The target is a [ribosomal protein bS18]-alanine N-acetyltransferase from Bacillota, an enzyme that acetylates the amino terminus of a ribosomal protein.

Target sequence, possibly a single domain: MILREMLVDDLDQVMEIEQDLFHVPWTKEGFFTFLTRDDAMFLVVEEKEKILGYCGLLMVLDEGDITNVAVRRDRQKEGIGAFLMQSLIRLAAEREVTTIHLEVRVGNETAIRLYERMGFTGDGIRKAYYSDPVEDALLMTRHPE

Starting design, a 77-residue minibinder: NSSEEEEEEASRLRKIKLAILLKIIEELPVDSKSKAELIKKFEELLAKESVSEDSYMDLYWDFRYFIRQFASGKLKQ

The two are predicted to dock like this:
């Protein structure tokens, strides 16, 4: 199992995962737009050329915005999501990005518990932020220690 | 070293961050009413003498929503 930067050539496999997991998936064009930016960091976990999961971060000075965290459905509950998050946070800190934000569906208890274990706390609600179905977002922030 | 000086520096940093966020918005390859409306909100806040943490965060979350809509192909022209 190898952690590495996402490459453009990974996007076909990334899209398979994205479309399987999310009701409103990013498009391939969406990934490409941010993957090619210097102020973005995207990571994959690979096993024998198979992408198991990925995450992304947009960075503005000392602040970061987690875009996605996804693990293949058949490889969930093996700690891959936590590994992606821990690695992203560590690499962000190396670039002096120490305040990290994310949003998550308020009903996604599993993801919220993971983020709380990673040091995120809730700091607001955005009403009707998500669609398909309509759902509020919990806004979470990880502050510098 | 006053708390006023610390808040002035924090406001200055927030304005720098807002300018960077605005540039990201402007660079996105989409032509939509929501993009134009968001740019206007950023420009109005940047024109103020100071930017509070609450004002910064409100606009930061508007930025995140816009990014998500763009990346998902949900922005309408």
């Amino acid at each position: 199992m190898i952690l590495r930067e996402m490459l453009v050539d990974d996007l076909d496999q990334v899209m398979e995962i994205e479309q399987d997991l999310f009701h409103v998936p990013w498009t391939k064009e969406g990934f490409f737009t941010f993957l090619t930016r210097d102020d973005a960091m995207f990571l994959v976990v690979e096993e024998k050329e198979k992408i198991l999961g990925y995450c992304g971060l947009l960075m503005v000075l000392d602040e970061g915005d987690i875009t996605n965290v996804a693990v293949r459905r058949d490889r969930q509950k093996e700690g891959i999501g936590a590994f992606l998050m821990q690695s992203l946070i560590r690499l962000a800190a190396e670039r002096e990005v120490t305040t990290i934000h994310l949003e998550v569906r308020v009903g996604n208890e599993t993801a919220i518990r993971l983020y709380e274990r990673m040091g995120f706390t809730g700091d607001g609600i955005r009403k009707a932020y998500y669609s398909d179905p309509v759902e509020d977002a919990l806004l979470m922030t990880r502050h510098p220690e | 070293n006053s708390s006023e000086e610390e808040e002035e520096e924090a406001s200055r940093l927030r304005k720098i961050k807002l300018a960077i966020l605005l540039k990201i918005i402007e660079e996105l390859p989409v032509d939509s009413k929501s993009k134009a409306e968001l740019i206007k909100k950023f420009e109005e806040l940047l024109a103020k003498e100071s930017v509070s943490e609450d004002s910064y965060m409100d606009l930061y979350w508007d930025f995140r929503y816009f990014i998500r809509q763009f990346a998902s192909g949900k922005l309408k022209q």

The target's site includes a helix bearing G30, T33 and F34, strands bearing V60, E63, D65, H101, E103 and R126, and loops bearing W26, T27, R37, L61 and Y129. The binder meets it mainly through helices 1 and 3. Every structure and binding outcome here is computed, and nothing has been measured. Each variant makes its replacements in the binder and is compared with the current lead, initially the starting design.

The first variant, I20M with A71F, comes out far behind in the prediction. Methionine keeps the isoleucine's contacts with the target's V60 and L61. Phenylalanine retains the alanine's contact with target W26 and hydrogen bonds to T27, and also reaches G30 and F34. Added contact evidently need not mean a better fit.

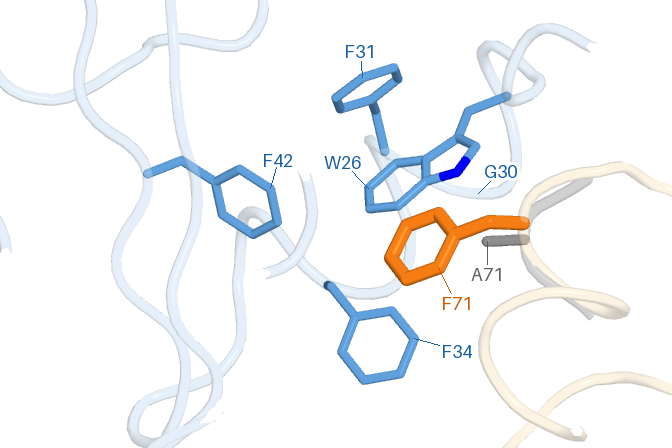
A71F beside target W26, G30 and F34, with the old side chain gray, the new one orange and target residues blue. Throughout, dashed lines are the polar contacts of just the one model drawn; the discussion ignores those that don't recur across predictions.

W61R with Y65H is level with the current lead by the score, so the lead stays. Arginine gives up the tryptophan's contacts with target H101 and L102, but still touches L139 and hydrogen-bonds to R126 through backbone. Histidine, like tyrosine, rests against target Y129.

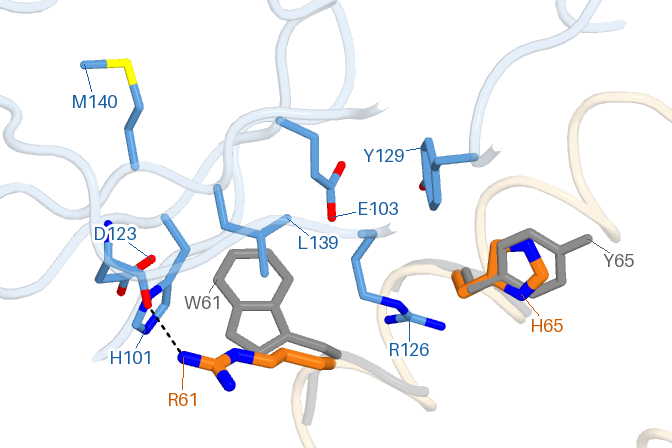
W61R and Y65H near target H101, R126, Y129 and L139.

I20R with A71K is far less likely to bind, by the model. Arginine keeps target V60 but loses L61, while lysine extends past target W26 to F34. Both put charge against nonpolar surface, a plausible cost.

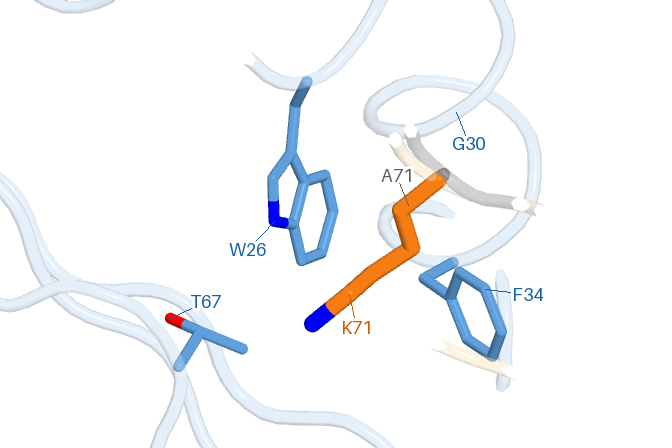
A71K with target W26 and F34.

Pairing I24K with A71Y is inferior by the score. Where isoleucine lay against target R37, lysine brings a like charge close, although it forms a salt bridge with D39. Tyrosine spreads over target G30, T33 and F34 and hydrogen-bonds to R37, while binder L28 and I67 lose F34. The ring may be displacing its neighbors.

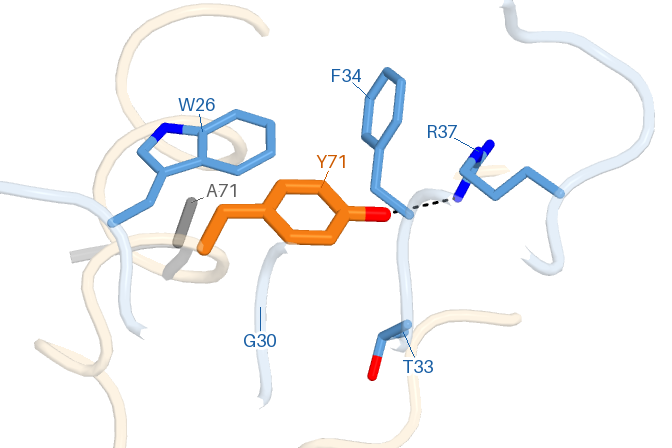
A71Y among target W26, G30, T33, F34 and R37.

E27L with A71Y comes out behind in the prediction. Leucine forfeits the glutamate's salt bridge to target R37 and finds no lasting partner. Binder L28 and I67 again lose target F34, which points to the shared tyrosine as the cause of that rearrangement.

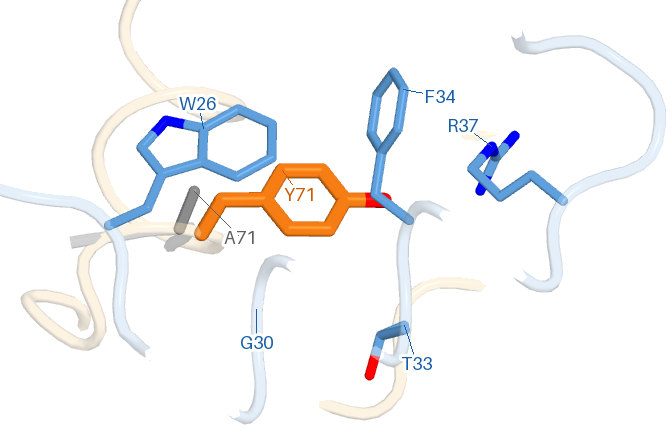
A71Y near target G30, T33 and F34.

With K17S and E27W, the binder is less likely to bind, by the model. Serine is too short and lacks the charge to keep the lysine's salt bridges to target D62 and E63. Tryptophan lies against target T33 and R37 but cannot replace the glutamate's charge pairing. Either loss could matter.

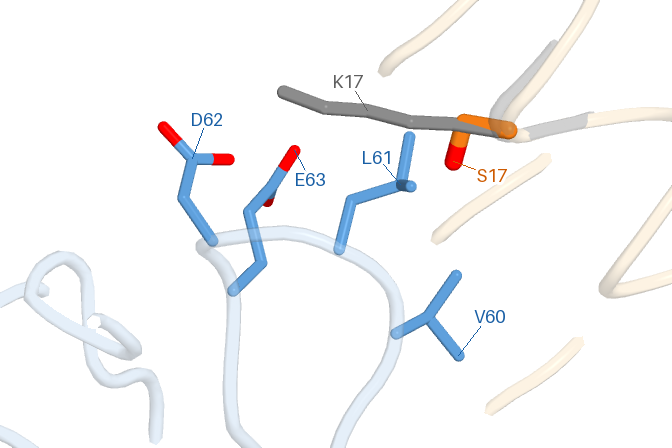
K17S facing target V60, L61, D62 and E63.

R68Y with A71L is inferior by the score. Tyrosine stays against target Y129 and Y130 but loses the arginine's salt bridge to E103. Leucine reaches target G30 and F34. Enlargement at binder position 71 is a recurring suspect, though always accompanied by another replacement.

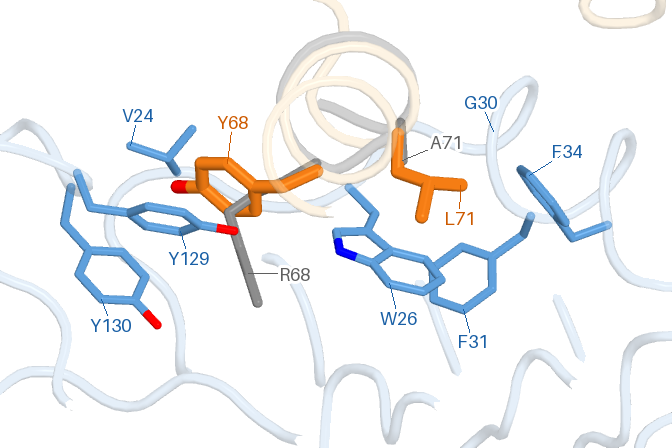
A71L and R68Y near target W26, F34, Y129 and Y130.

I16K with R64V comes out ahead in the prediction and becomes the current lead. Lysine settles against target L61, which isoleucine only grazed. Valine touches target D65 and E103, giving up the arginine's salt bridges to them and its hydrogen bond to the H101 backbone, and binder I67 gains target L58. Perhaps a compact side chain seats the helix better, but neither replacement can be credited alone.

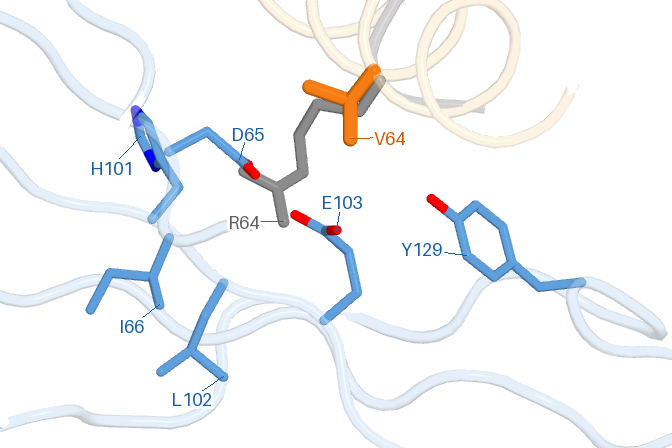
R64V beside target D65, H101 and E103.

R68N with F70L leaves the prediction about unchanged and is not kept. In the current lead, binder R68 forms salt bridges with target D65 and E103; asparagine instead hydrogen-bonds to W26 and Y129. Leucine keeps target F34 but loses T33.

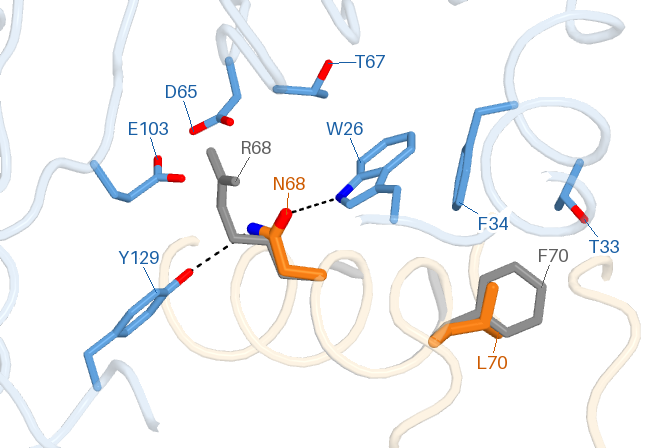
R68N and F70L with target W26, F34, E103 and Y129.

R68G with A71G is about as likely to bind as the current lead, by the model, and is also set aside. The arginine's salt bridges vanish, suggesting that they are dispensable. Glycine at 71 keeps the hydrogen bonds to target T27, which need no binder side chain, while binder I67 and S72 take up contact with target W26.

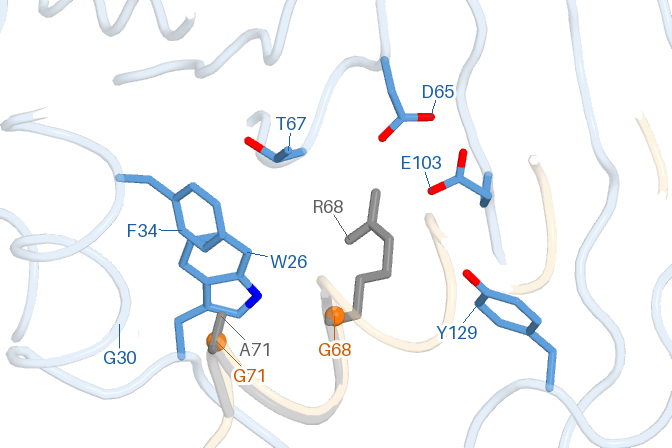
A71G and R68G near target W26, D65 and E103.

Y56I with D58N falls behind in the prediction. Isoleucine has no hydroxyl and loses both the tyrosine's hydrogen bond and its contact with target E63. Asparagine only brushes target R126, with which the aspartate had a backbone hydrogen bond. The loss of these polar links probably accounts for the decline.

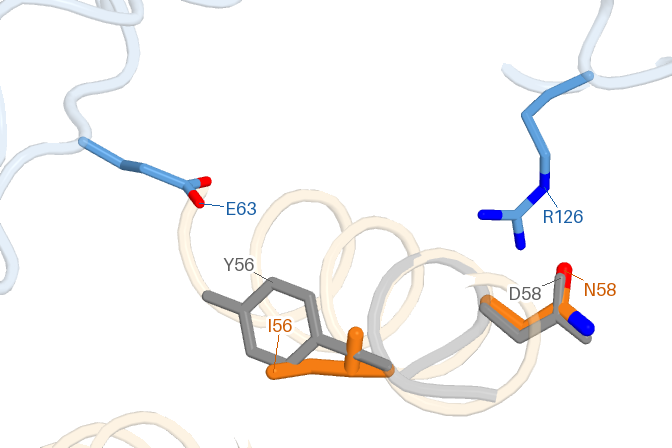
Y56I and D58N with target E63 and R126.

The score barely distinguishes L13Q with F70Y from the current lead, which stays. Binder position 13 is marginal to the interface with either residue. Tyrosine preserves the ring's contacts with target T33 and F34 and adds a hydrogen bond to T33, without evident benefit.

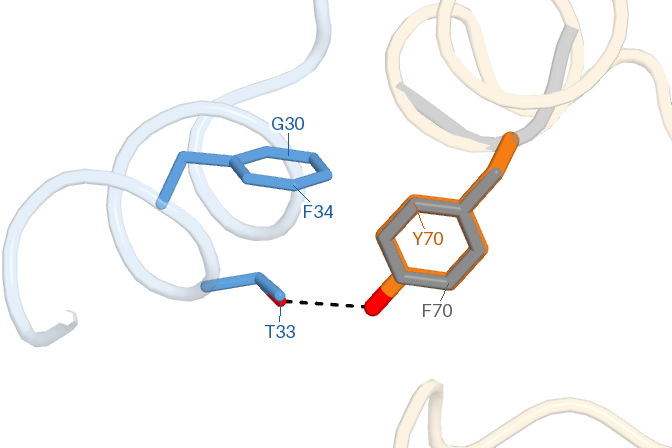
F70Y beside target T33 and F34.

Y65K with A71W is far inferior by the score. Lysine still touches target Y129. Tryptophan reaches beyond target W26 to G30, F34, L58 and T67, while binder V64 loses target E103 and binder D58 loses its hydrogen bond to R126. Bulk at 71 may be shifting the whole helix.

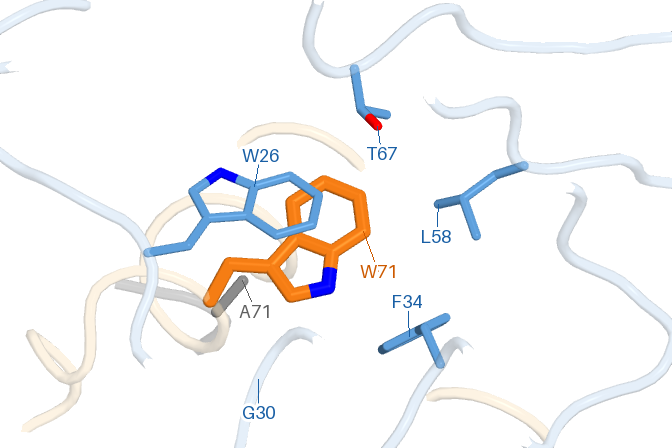
A71W among target W26, G30, F34, L58 and T67.

L21R with Y60K is more likely to bind, by the model, and takes over as the current lead. Arginine keeps the leucine's contact with target V60 and adds salt bridges to E63 and D65. Lysine keeps the tyrosine's contact with target H101 and also pairs with D65. Binder K17 loses its bridge to target E63, while binder D58 gains one to R126. Long, positive side chains seem to suit this acidic patch, offering charge while retaining nonpolar contact.

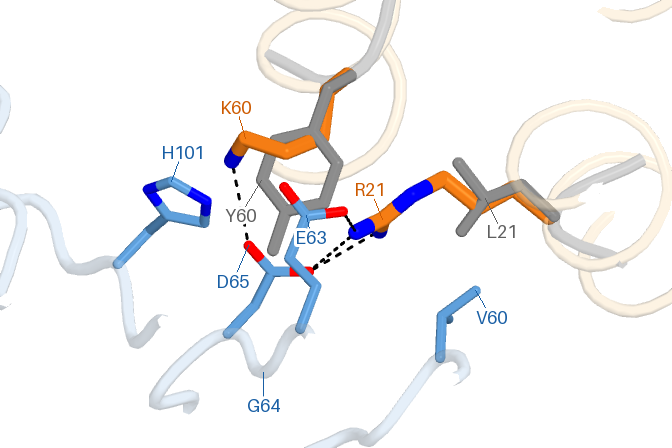
Y60K and L21R near target V60, E63, D65 and H101.

P29R with K60H ties with the current lead in the prediction and is not adopted. Proline only skimmed target T33, and arginine finds no stable contact. Histidine exchanges the salt bridge to target D65 for a hydrogen bond and stays against H101, so a full charge at binder position 60 appears optional.

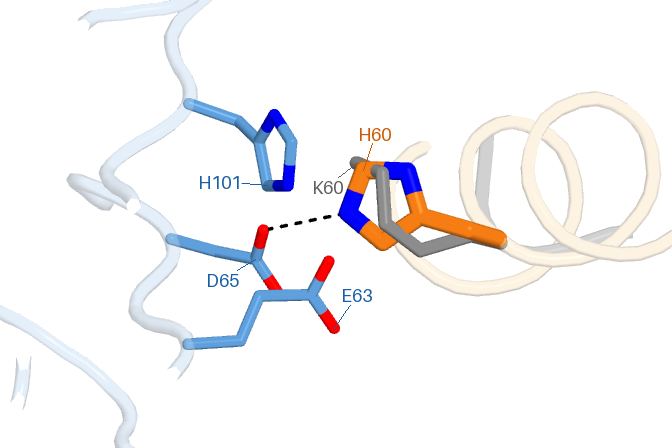
K60H with target D65 and H101.

D62L with Y65W is comparable by the score, leaving the lead in place. Leucine drops the salt bridge to target R126, which binder D58 may make partly redundant. Tryptophan takes over the tyrosine's contact with target Y129.

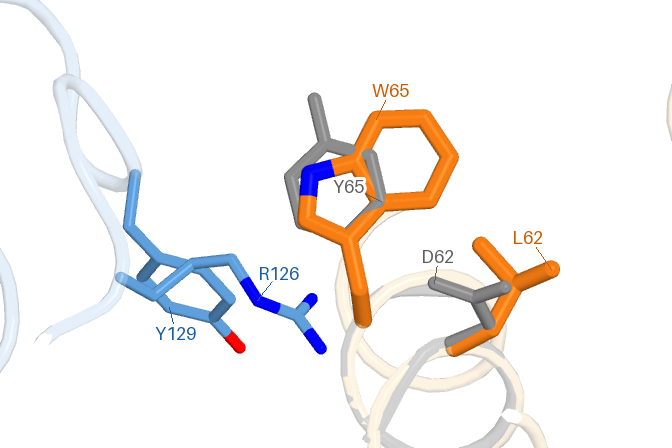
Y65W and D62L beside target R126 and Y129.

R68L with S72N is no more or less likely to bind, by the model, and is not kept. Leucine trades the salt bridge to target E103 and the hydrogen bond to the T67 backbone for contact with Y129 and Y130. Asparagine rests against target V24, which serine hardly reached.

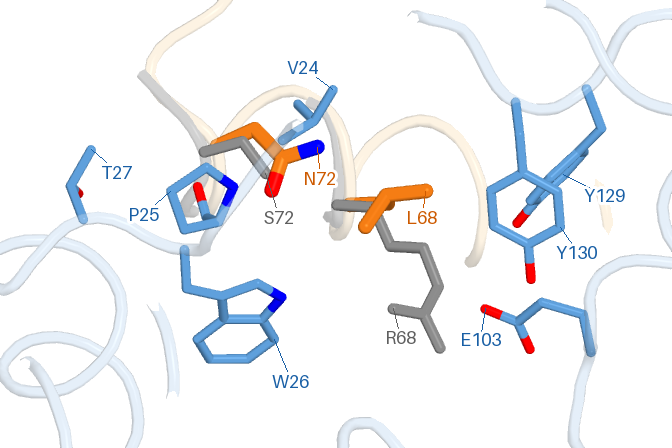
R68L and S72N near target V24, E103, Y129 and Y130.

The best design overall carries I16K, L21R, Y60K and R64V. It comes out far ahead of the start in the prediction, and its interface is modelled with confidence.

Final sequence: NSSEEEEEEASRLRKKKLAIRLKIIEELPVDSKSKAELIKKFEELLAKESVSEDSYMDLKWDFVYFIRQFASGKLKQ

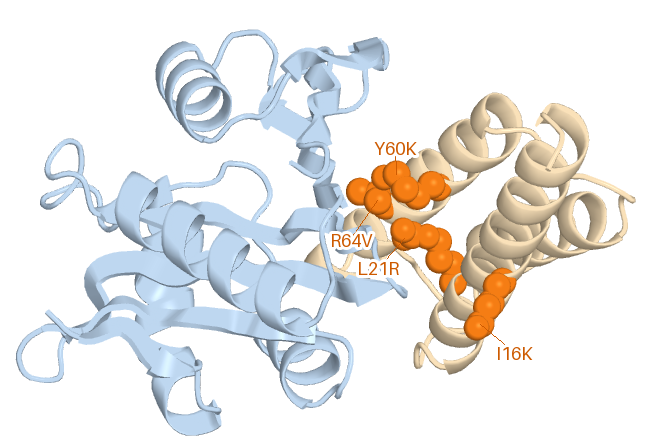
The final complex, with the target pale blue, the binder pale orange and side chains that differ from the start as orange spheres.

The predictions favor a binder that meets the target's acidic D62, E63 and D65 with long, basic side chains at 17 and 21, a lysine or histidine at 60, and a hydrogen-bonding tyrosine at 56. They also favor compact V64 together with K16. Nonpolar I20, I24, L28, I67 and F70 cover target V60, L61, L58 and F34, and acidic E27 and D58 pair with target R37 and R126, although none of these preferences is tested alone. Binder positions 61, 62, 65, 68 and 70 tolerate some variety.

The most consistent predicted preference is for alanine or glycine at binder position 71, where the backbone hydrogen-bonds to target T27, since every variant with a larger residue there falls behind. The predictions likewise argue against positive charge at binder positions 20 and 24, and against stripping the polar groups from 17, 27 and 56.